Student: An arginine on one of the target's helices meets both CDR1 and CDR2 of this nanobody. The target is a winged helix DNA-binding protein from Actinomycetes, with this sequence: MSQERDPLTTELAHLVHQVADRLRAEFRRAAGRLELPVTQAALLARLEEPTPMRALAEVLSCDASHVTGIVDGLERRGLVERRAAPKDRRVKLVALTDEGRRRRAELAEIHRSYTASVFALPEEERRALRELLGRVAAGLDAAR

The starting nanobody is: EVQLVESGGGLVQAGGSLRLSCVASGILVYWAILAWYRQPPGNERDWVATIDGGRTSYADSVKGRFTVSRDNAKNTLYLQMNSLEPEDTATYYCWDYDNEIWGQGTLVTVSS

Structure prediction before any mutation:
Amino acid sequence: MSQERDPLTTELAHLVHQVADRLRAEFRRAAGRLELPVTQAALLARLEEPTPMRALAEVLSCDASHVTGIVDGLERRGLVERRAAPKDRRVKLVALTDEGRRRRAELAEIHRSYTASVFALPEEERRALRELLGRVAAGLDAAR
Amino acid sequence: EVQLVESGGGLVQAGGSLRLSCVASGILVYWAILAWYRQPPGNERDWVATIDGGRTSYADSVKGRFTVSRDNAKNTLYLQMNSLEPEDTATYYCWDYDNEIWGQGTLVTVSS
């Protein structure tokens, strides 16, 4: 691939991996502090509104069969519940309970505090980084 | 319920290659710390390789010959084994560090 012959692209890829690994490690720390399995914490963090099981699999970029056990674990902890969709009772939605919303908020706060130093740059440079990463990400979606 | 299911084992000639798979359910491999172990006949399980995010590590006996990787979309951990030696004969297991769960194993036999 042409990327392997371009030293700058290779360097950028390594740097992105290093930052991503640090963010992943900090999220694992945050989940651990709340005594949540990290995979369950990851689903909890992404569940903003009542969501069908199939849609959750897409959010997590995996097959629905792999998500069921994660949802079961959250349900056993009282953090989510399954309920029928208002307009089609055959559609099952996964929704946060009140405790689920509270735990998601705690997880977000702890994760934010752990990652505060990861992007400790002057504000102008942080905005420039956001712009550049946004352009790269948009290019990946277009290439689909 | 967390489950790990290995496959891809078989009989291979020395010098050959094989790729093992470990399909996970109940976890997302992206977030997990996962490892391969192997148990030679009549022996204890030995560590082979670990993957933790983008970081991988290997036992000295397999460095340069084995590569651990994952496919997040398929929720699967892989072990690519090249330049196989008879000493690599073992049942290979995947391990989830967080849940302390083993798979059932897949047998690899390397003949001279």
């Amino acid at each position: 691939m042409s990327q392997e012959r371009d030293p700058l692209t290779t360097e950028l890829a390594h740097l992105v991996h290093q930052v991503a690994d640090r963010l992943r490690a900090e999220f694992r720390r945050a989940a651990g502090r709340l005594e949540l399995p990290v995979t369950q914490a990851a689903l909890l963090a992404r569940l903003e509104e009542p969501t069908p099981m199939r849609a959750l699999a897409e959010v997590l970029s995996c097959d629905a069969s792999h998500v069921t056990g994660i949802v079961d674990g959250l349900e056993r902890r009282g953090l989510v519940e399954r309920r029928a969709a208002p307009k089609d009772r055959r559609v099952k939605l996964v929704a946060l309970t009140d405790e689920g919303r509270r735990r998601r908020a705690e997880l977000a706060e702890i994760h934010r505090s752990y990652t505060a130093s990861v992007f400790a740059l002057p504000e102008e440079e942080r905005r420039a980084l956001r712009e550049l990463l946004g352009r790269v990400a948009a290019g990946l979606d277009a290439a689909r | 319920e967390v489950q790990l299911v290995e496959s891809g084992g078989g009989l291979v000639q020395a010098g050959g290659s094989l790729r093992l798979s470990c399909v996970a359910s109940g976890i997302l491999v992206y977030w997990a710390i996962l490892a391969w172990y192997r148990q030679p006949p009549g022996n204890e399980r030995d560590w082979v390789a670990t993957i933790d995010g983008g970081r991988t590590s290997y036992a000295d006996s397999v460095k340069g010959r084995f590569t651990v990787s994952r496919d997040n979309a398929k929720n699967t951990l892989y072990l690519q084994m090249n330049s196989l030696e008879p000493e690599d004969t073992a049942t290979y297991y995947c391990w989830d560090y967080d849940n302390e769960i083993w798979g059932q194993g897949t047998l690899v036999t390397v003949s001279s």

Tutor: That arginine is the target's R24, numbering sequentially along each chain, with no antibody scheme. Every structure and change in binding here is computed, and none has been confirmed by measurement.

Student: The binder's D52, in CDR2, forms a salt bridge with target R24. If D52E were the only difference from the starting design, would binding remain the same?

Tutor: No, it is predicted to decrease, and the variant cannot be placed reliably on the target. Glutamate keeps the charge but adds a methylene, so the bridge probably depends on aspartate's shorter reach.

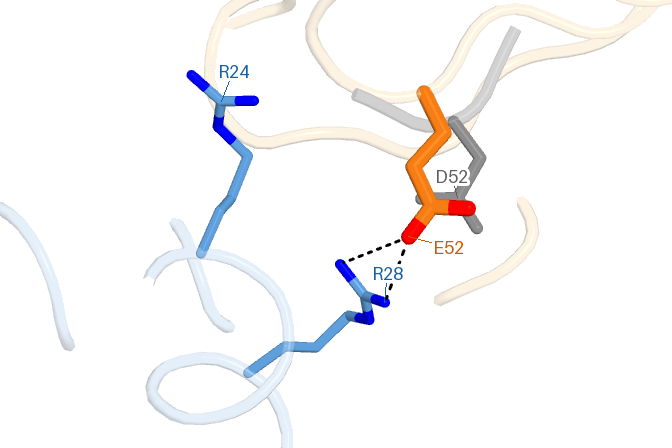
D52E beside target R24 and R28, with the old side chain gray, the new one orange and target residues blue. Here and below, any dashes link polar atoms that lie close in one sampled model; a bond that most other predictions lack is treated as absent in the text.

Student: In CDR3, D98 makes a salt bridge with target R28. Does D98R compromise recognition of the target?

Tutor: Yes, predicted recognition is severely compromised. No dependable pose emerges, but reversing the charge presumably turns attraction to R28 into repulsion.

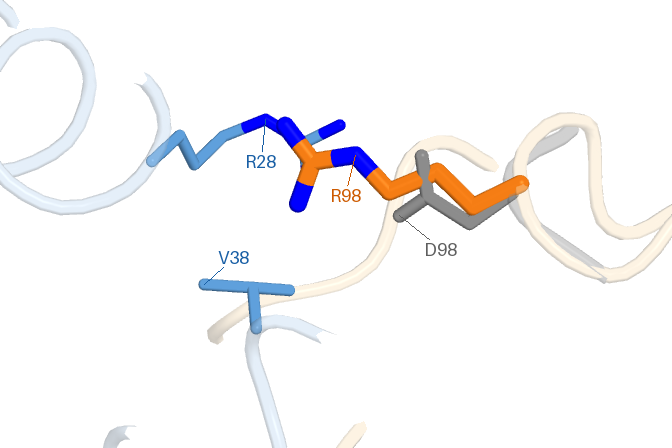
D98R laid onto the earlier design's pose, with target R28 and V38.

Student: Back at D52, the partner of target R24, is the nanobody a worse binder after D52W than the running best?

Tutor: Yes, it is predicted to bind far worse, and its placement is uncertain. Tryptophan removes the negative charge, and its bulky ring may not fit beside the arginine.

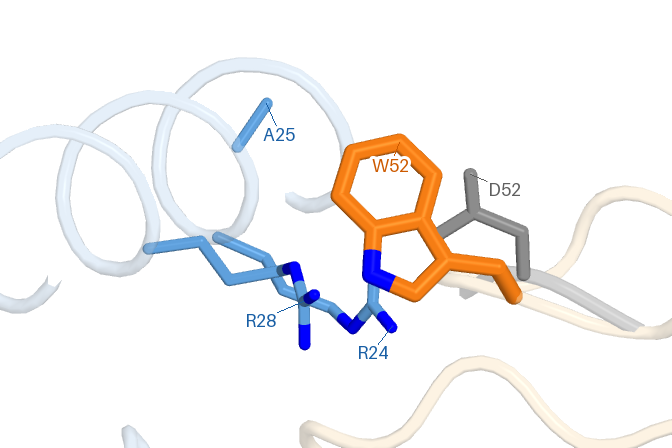
D52W laid onto the earlier design's pose, with target R24, A25 and R28.

Student: G54 in CDR2 has a backbone hydrogen bond to target D21. With G54S as the only difference, would binding stay the same?

Tutor: No, it is predicted to increase, and G54S joins the running best. Serine keeps the backbone bond, adds a side-chain hydrogen bond to D21 and rests against target H17. Binder R70 also no longer sits near the like charge of target R24. The small hydroxyl seems to supply a polar partner where glycine had none to offer.

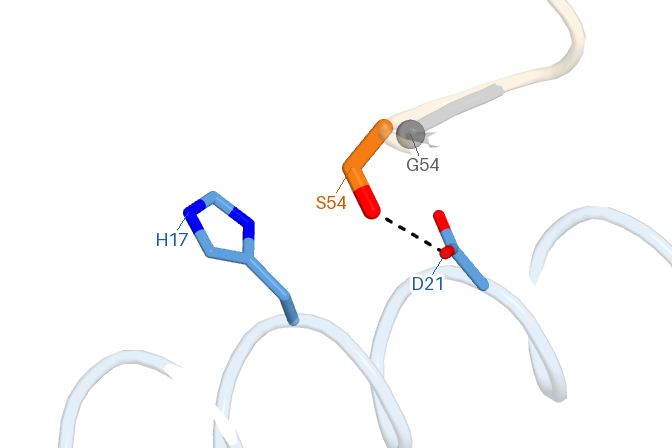
G54S with target H17 and D21.

Student: W31 in CDR1 lies against target R24, F27, V38 and A42, with backbone hydrogen bonds to R24 and R28. Does W31F compromise recognition?

Tutor: Yes, modelled recognition suffers. Phenylalanine retains the backbone bonds and the hydrophobic contacts but stops packing against R24. The larger indole probably spans both the hydrophobic patch and the arginine, which a single ring cannot.

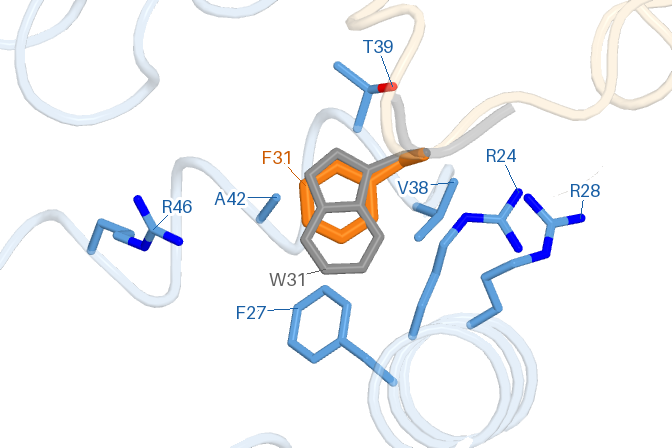
W31F with target R24, F27, R28, V38, T39, A42 and R46.

Student: G53 in CDR2 only grazes target D21 and R24. Is the G53S variant a worse binder than the running best?

Tutor: Yes, far worse in the prediction. Serine contacts both residues and hydrogen-bonds to R24. Binder Y30 gains a hydrogen bond to R24 too, and binder R55 a salt bridge to D21. However, the binder's Y30, W31 and A32 all lose their backbone bonds to R24, and its R70 comes near that arginine again. A side chain here seems to disturb how CDR1 holds R24, at a cost the new contacts cannot repay.

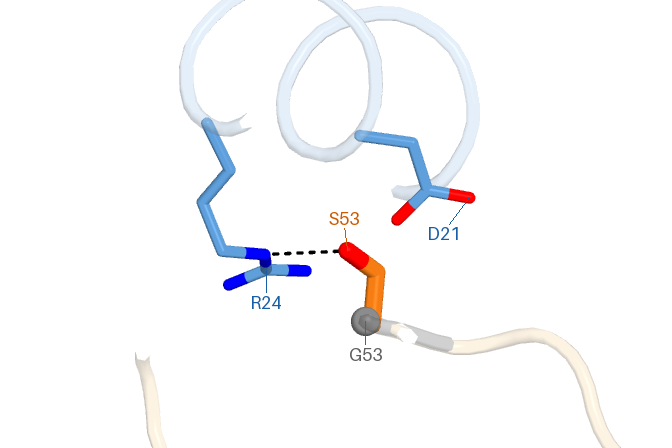
G53S with target D21 and R24.

Student: A32 in CDR1 makes a backbone hydrogen bond to target R24. If A32E were the only change, would binding remain the same?

Tutor: No, computed binding increases, so the running best now carries G54S and A32E. Glutamate preserves the backbone bond and adds a hydrogen bond to target T39. Its length likely lets it reach a polar partner unavailable to alanine.

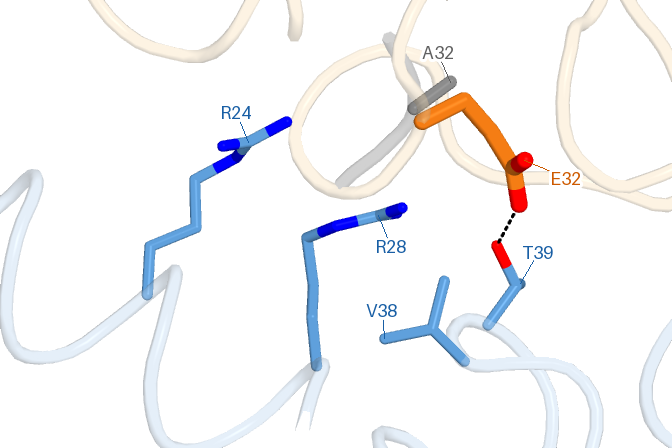
A32E with target R24, R28, V38 and T39.

Student: Y30 in CDR1 packs against target R24 and has a backbone hydrogen bond to it. Does Y30L compromise recognition?

Tutor: Yes, predicted recognition falls sharply. Leucine scarcely reaches R24, the backbone bond disappears, and binder E32 loses its backbone bond to R24 as well. The flat aromatic ring probably supports the arginine in a way that branched leucine cannot.

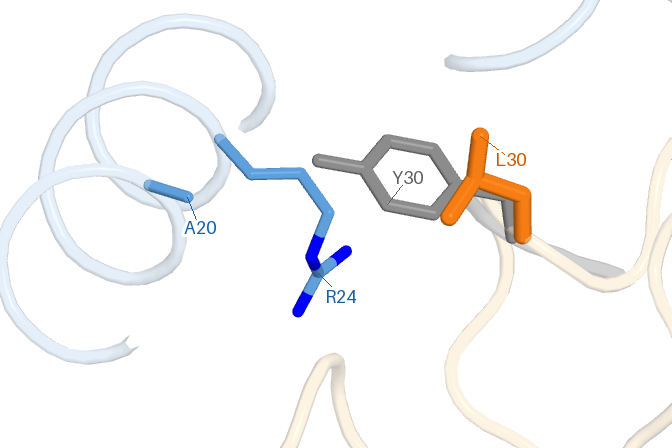
Y30L with target A20 and R24.

Student: Returning to G53 and its faint contact with target D21 and R24, is the nanobody a worse binder after G53V?

Tutor: Yes, it is expected to bind far worse. Valine packs against both, but the binder loses D52's salt bridge and E32's backbone bond to R24, along with S54's backbone bond to D21. Binder R70 also approaches R24. Since polar serine and nonpolar valine both disrupt neighbouring bonds, this position likely needs glycine's small size or backbone freedom.

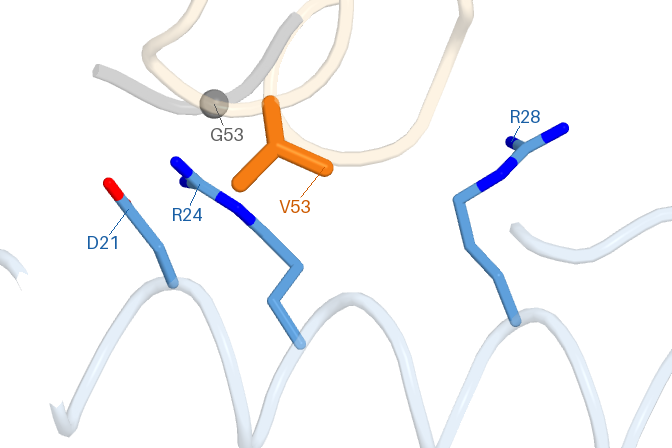
G53V with target D21, R24 and R28.

Student: L28 in CDR1 nestles against target T39, L60, C62 and I70, with a backbone hydrogen bond to T39. Would binding be unchanged with L28Q alone?

Tutor: No, it is predicted to drop greatly, leaving no trustworthy pose. Glutamine's amide is probably a poor match for this largely hydrophobic patch, where it would shed water with little in return.

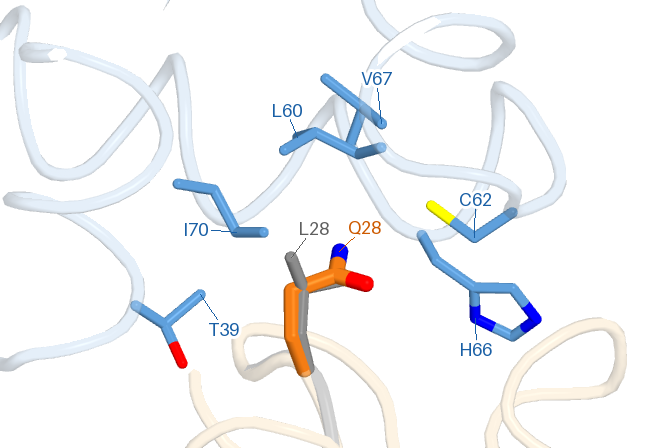
L28Q laid onto the earlier design's pose, with target T39, L60, C62, H66, V67 and I70.

Student: Its neighbour I27 only brushes target T39 and I70. Does the I27A mutation compromise recognition?

Tutor: Yes, heavily, according to the prediction, and the binding arrangement becomes uncertain. Such light contacts don't explain the loss. Isoleucine may help shape CDR1 itself.

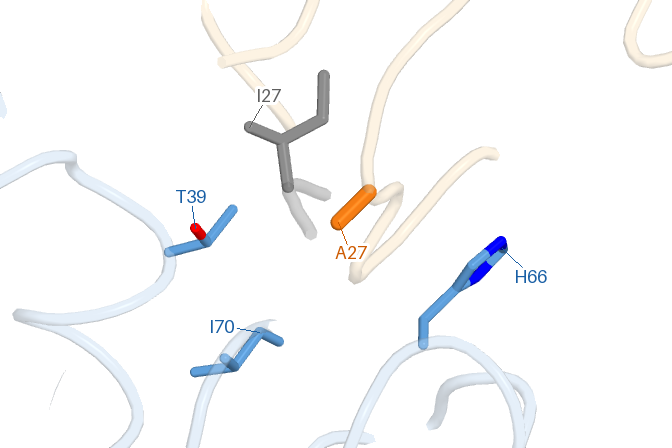
I27A with target T39, H66 and I70.

Student: I33 in CDR1 leans on target R28. Does the I33V variant bind worse than the running best?

Tutor: Yes, its computed binding is far worse. Valine still touches R28, but binder E32 loses its backbone bond to target R24. Removing just a methylene may shift the loop, though the contacts only partly account for so large an effect.

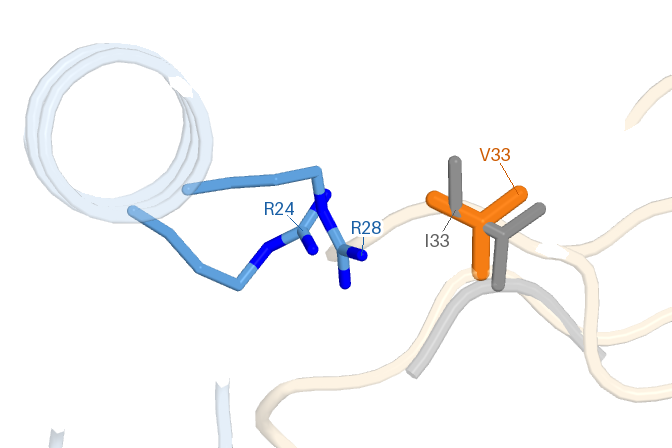
I33V with target R24 and R28.

Student: G26 in CDR1 makes only glancing contact with target T39, H66, G69 and I70. If G26F were the only difference, would binding stay the same?

Tutor: No, a large decrease is predicted, with no reliable pose from which to read contacts. There may be too little room for a ring against that target helix.

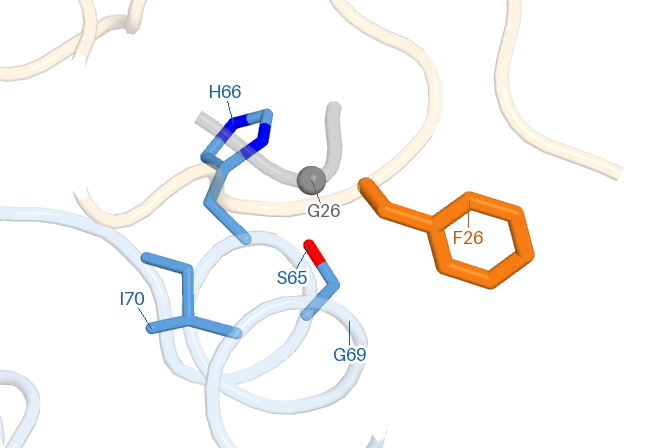
G26F laid onto the earlier design's pose, with target S65, H66, G69 and I70.

Student: At that same lightly touching glycine, does G26V compromise recognition?

Tutor: Yes, modelled recognition is much poorer, and the placement is again unresolved. As both valine and phenylalanine fare badly, the loop may need glycine to approach closely or to bend.

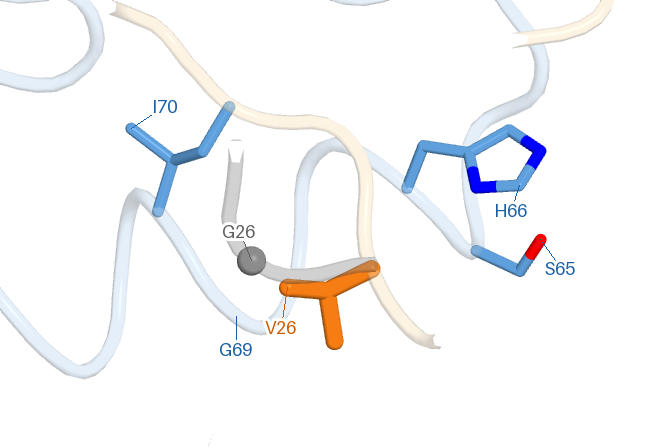
G26V laid onto the earlier design's pose, with target S65, H66, G69 and I70.

Student: D52 still forms its salt bridge with target R24. Is the nanobody a worse binder after D52Y than the running best?

Tutor: Yes, it is predicted to bind far worse, without a convincing pose. Like tryptophan, tyrosine adds bulk and removes the charge. Together with the milder loss for glutamate, this suggests that both charge and size matter.

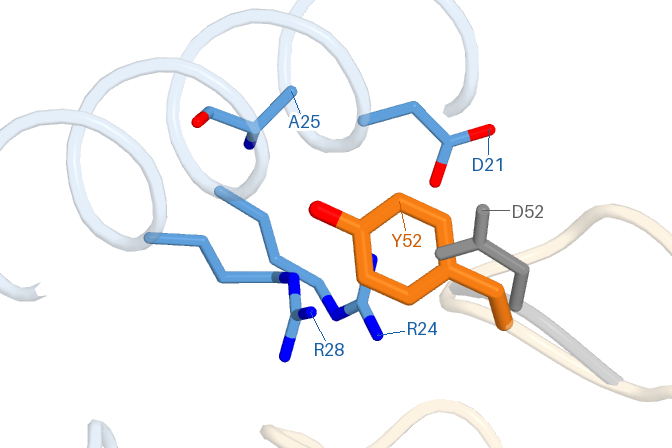
D52Y laid onto the earlier design's pose, with target D21, R24, A25 and R28.

Student: Which design comes out best overall?

Tutor: The one carrying G54S and A32E. It is predicted to bind far better than the start, with moderate confidence in its modelled interface. Its sequence is: EVQLVESGGGLVQAGGSLRLSCVASGILVYWEILAWYRQPPGNERDWVATIDGSRTSYADSVKGRFTVSRDNAKNTLYLQMNSLEPEDTATYYCWDYDNEIWGQGTLVTVSS

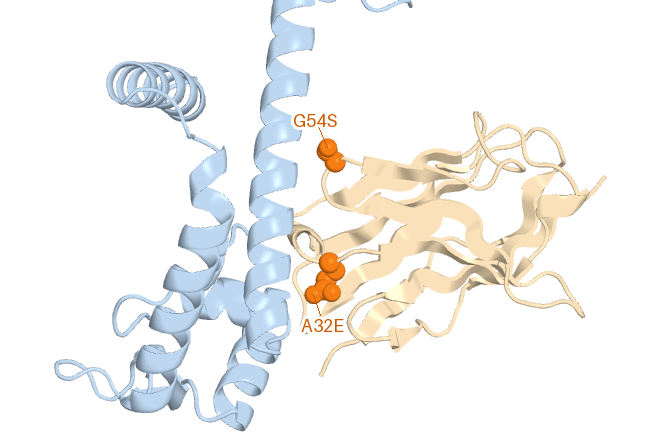
The whole final complex, with the target pale blue, the binder pale orange and the side chains from A32E and G54S as orange spheres.

Student: What does this target want from a binder?

Tutor: The predictions favor a binder built around the target's R24 and R28. R24 takes backbone hydrogen bonds from binder positions 30 to 32, aromatic packing from Y30 and W31, and a salt bridge from the short acid D52. R28 pairs with the binder's acidic D98 and rests against its I33. The target's hydrophobic patches suit leucine at binder position 28 and tryptophan at 31, while the framework's A24 and N75 contact target H66.

They also favor polar additions that leave this network intact: serine at 54 for target D21 and H17, and glutamate at 32 for target T39. They favor keeping the binder's G26 and G53, and avoiding a trimmed I27 or I33, a polar residue at 28, anything larger at 52 or a positive charge at 98. Above all, they disfavor new contacts that come at the expense of the backbone bonds to target R24.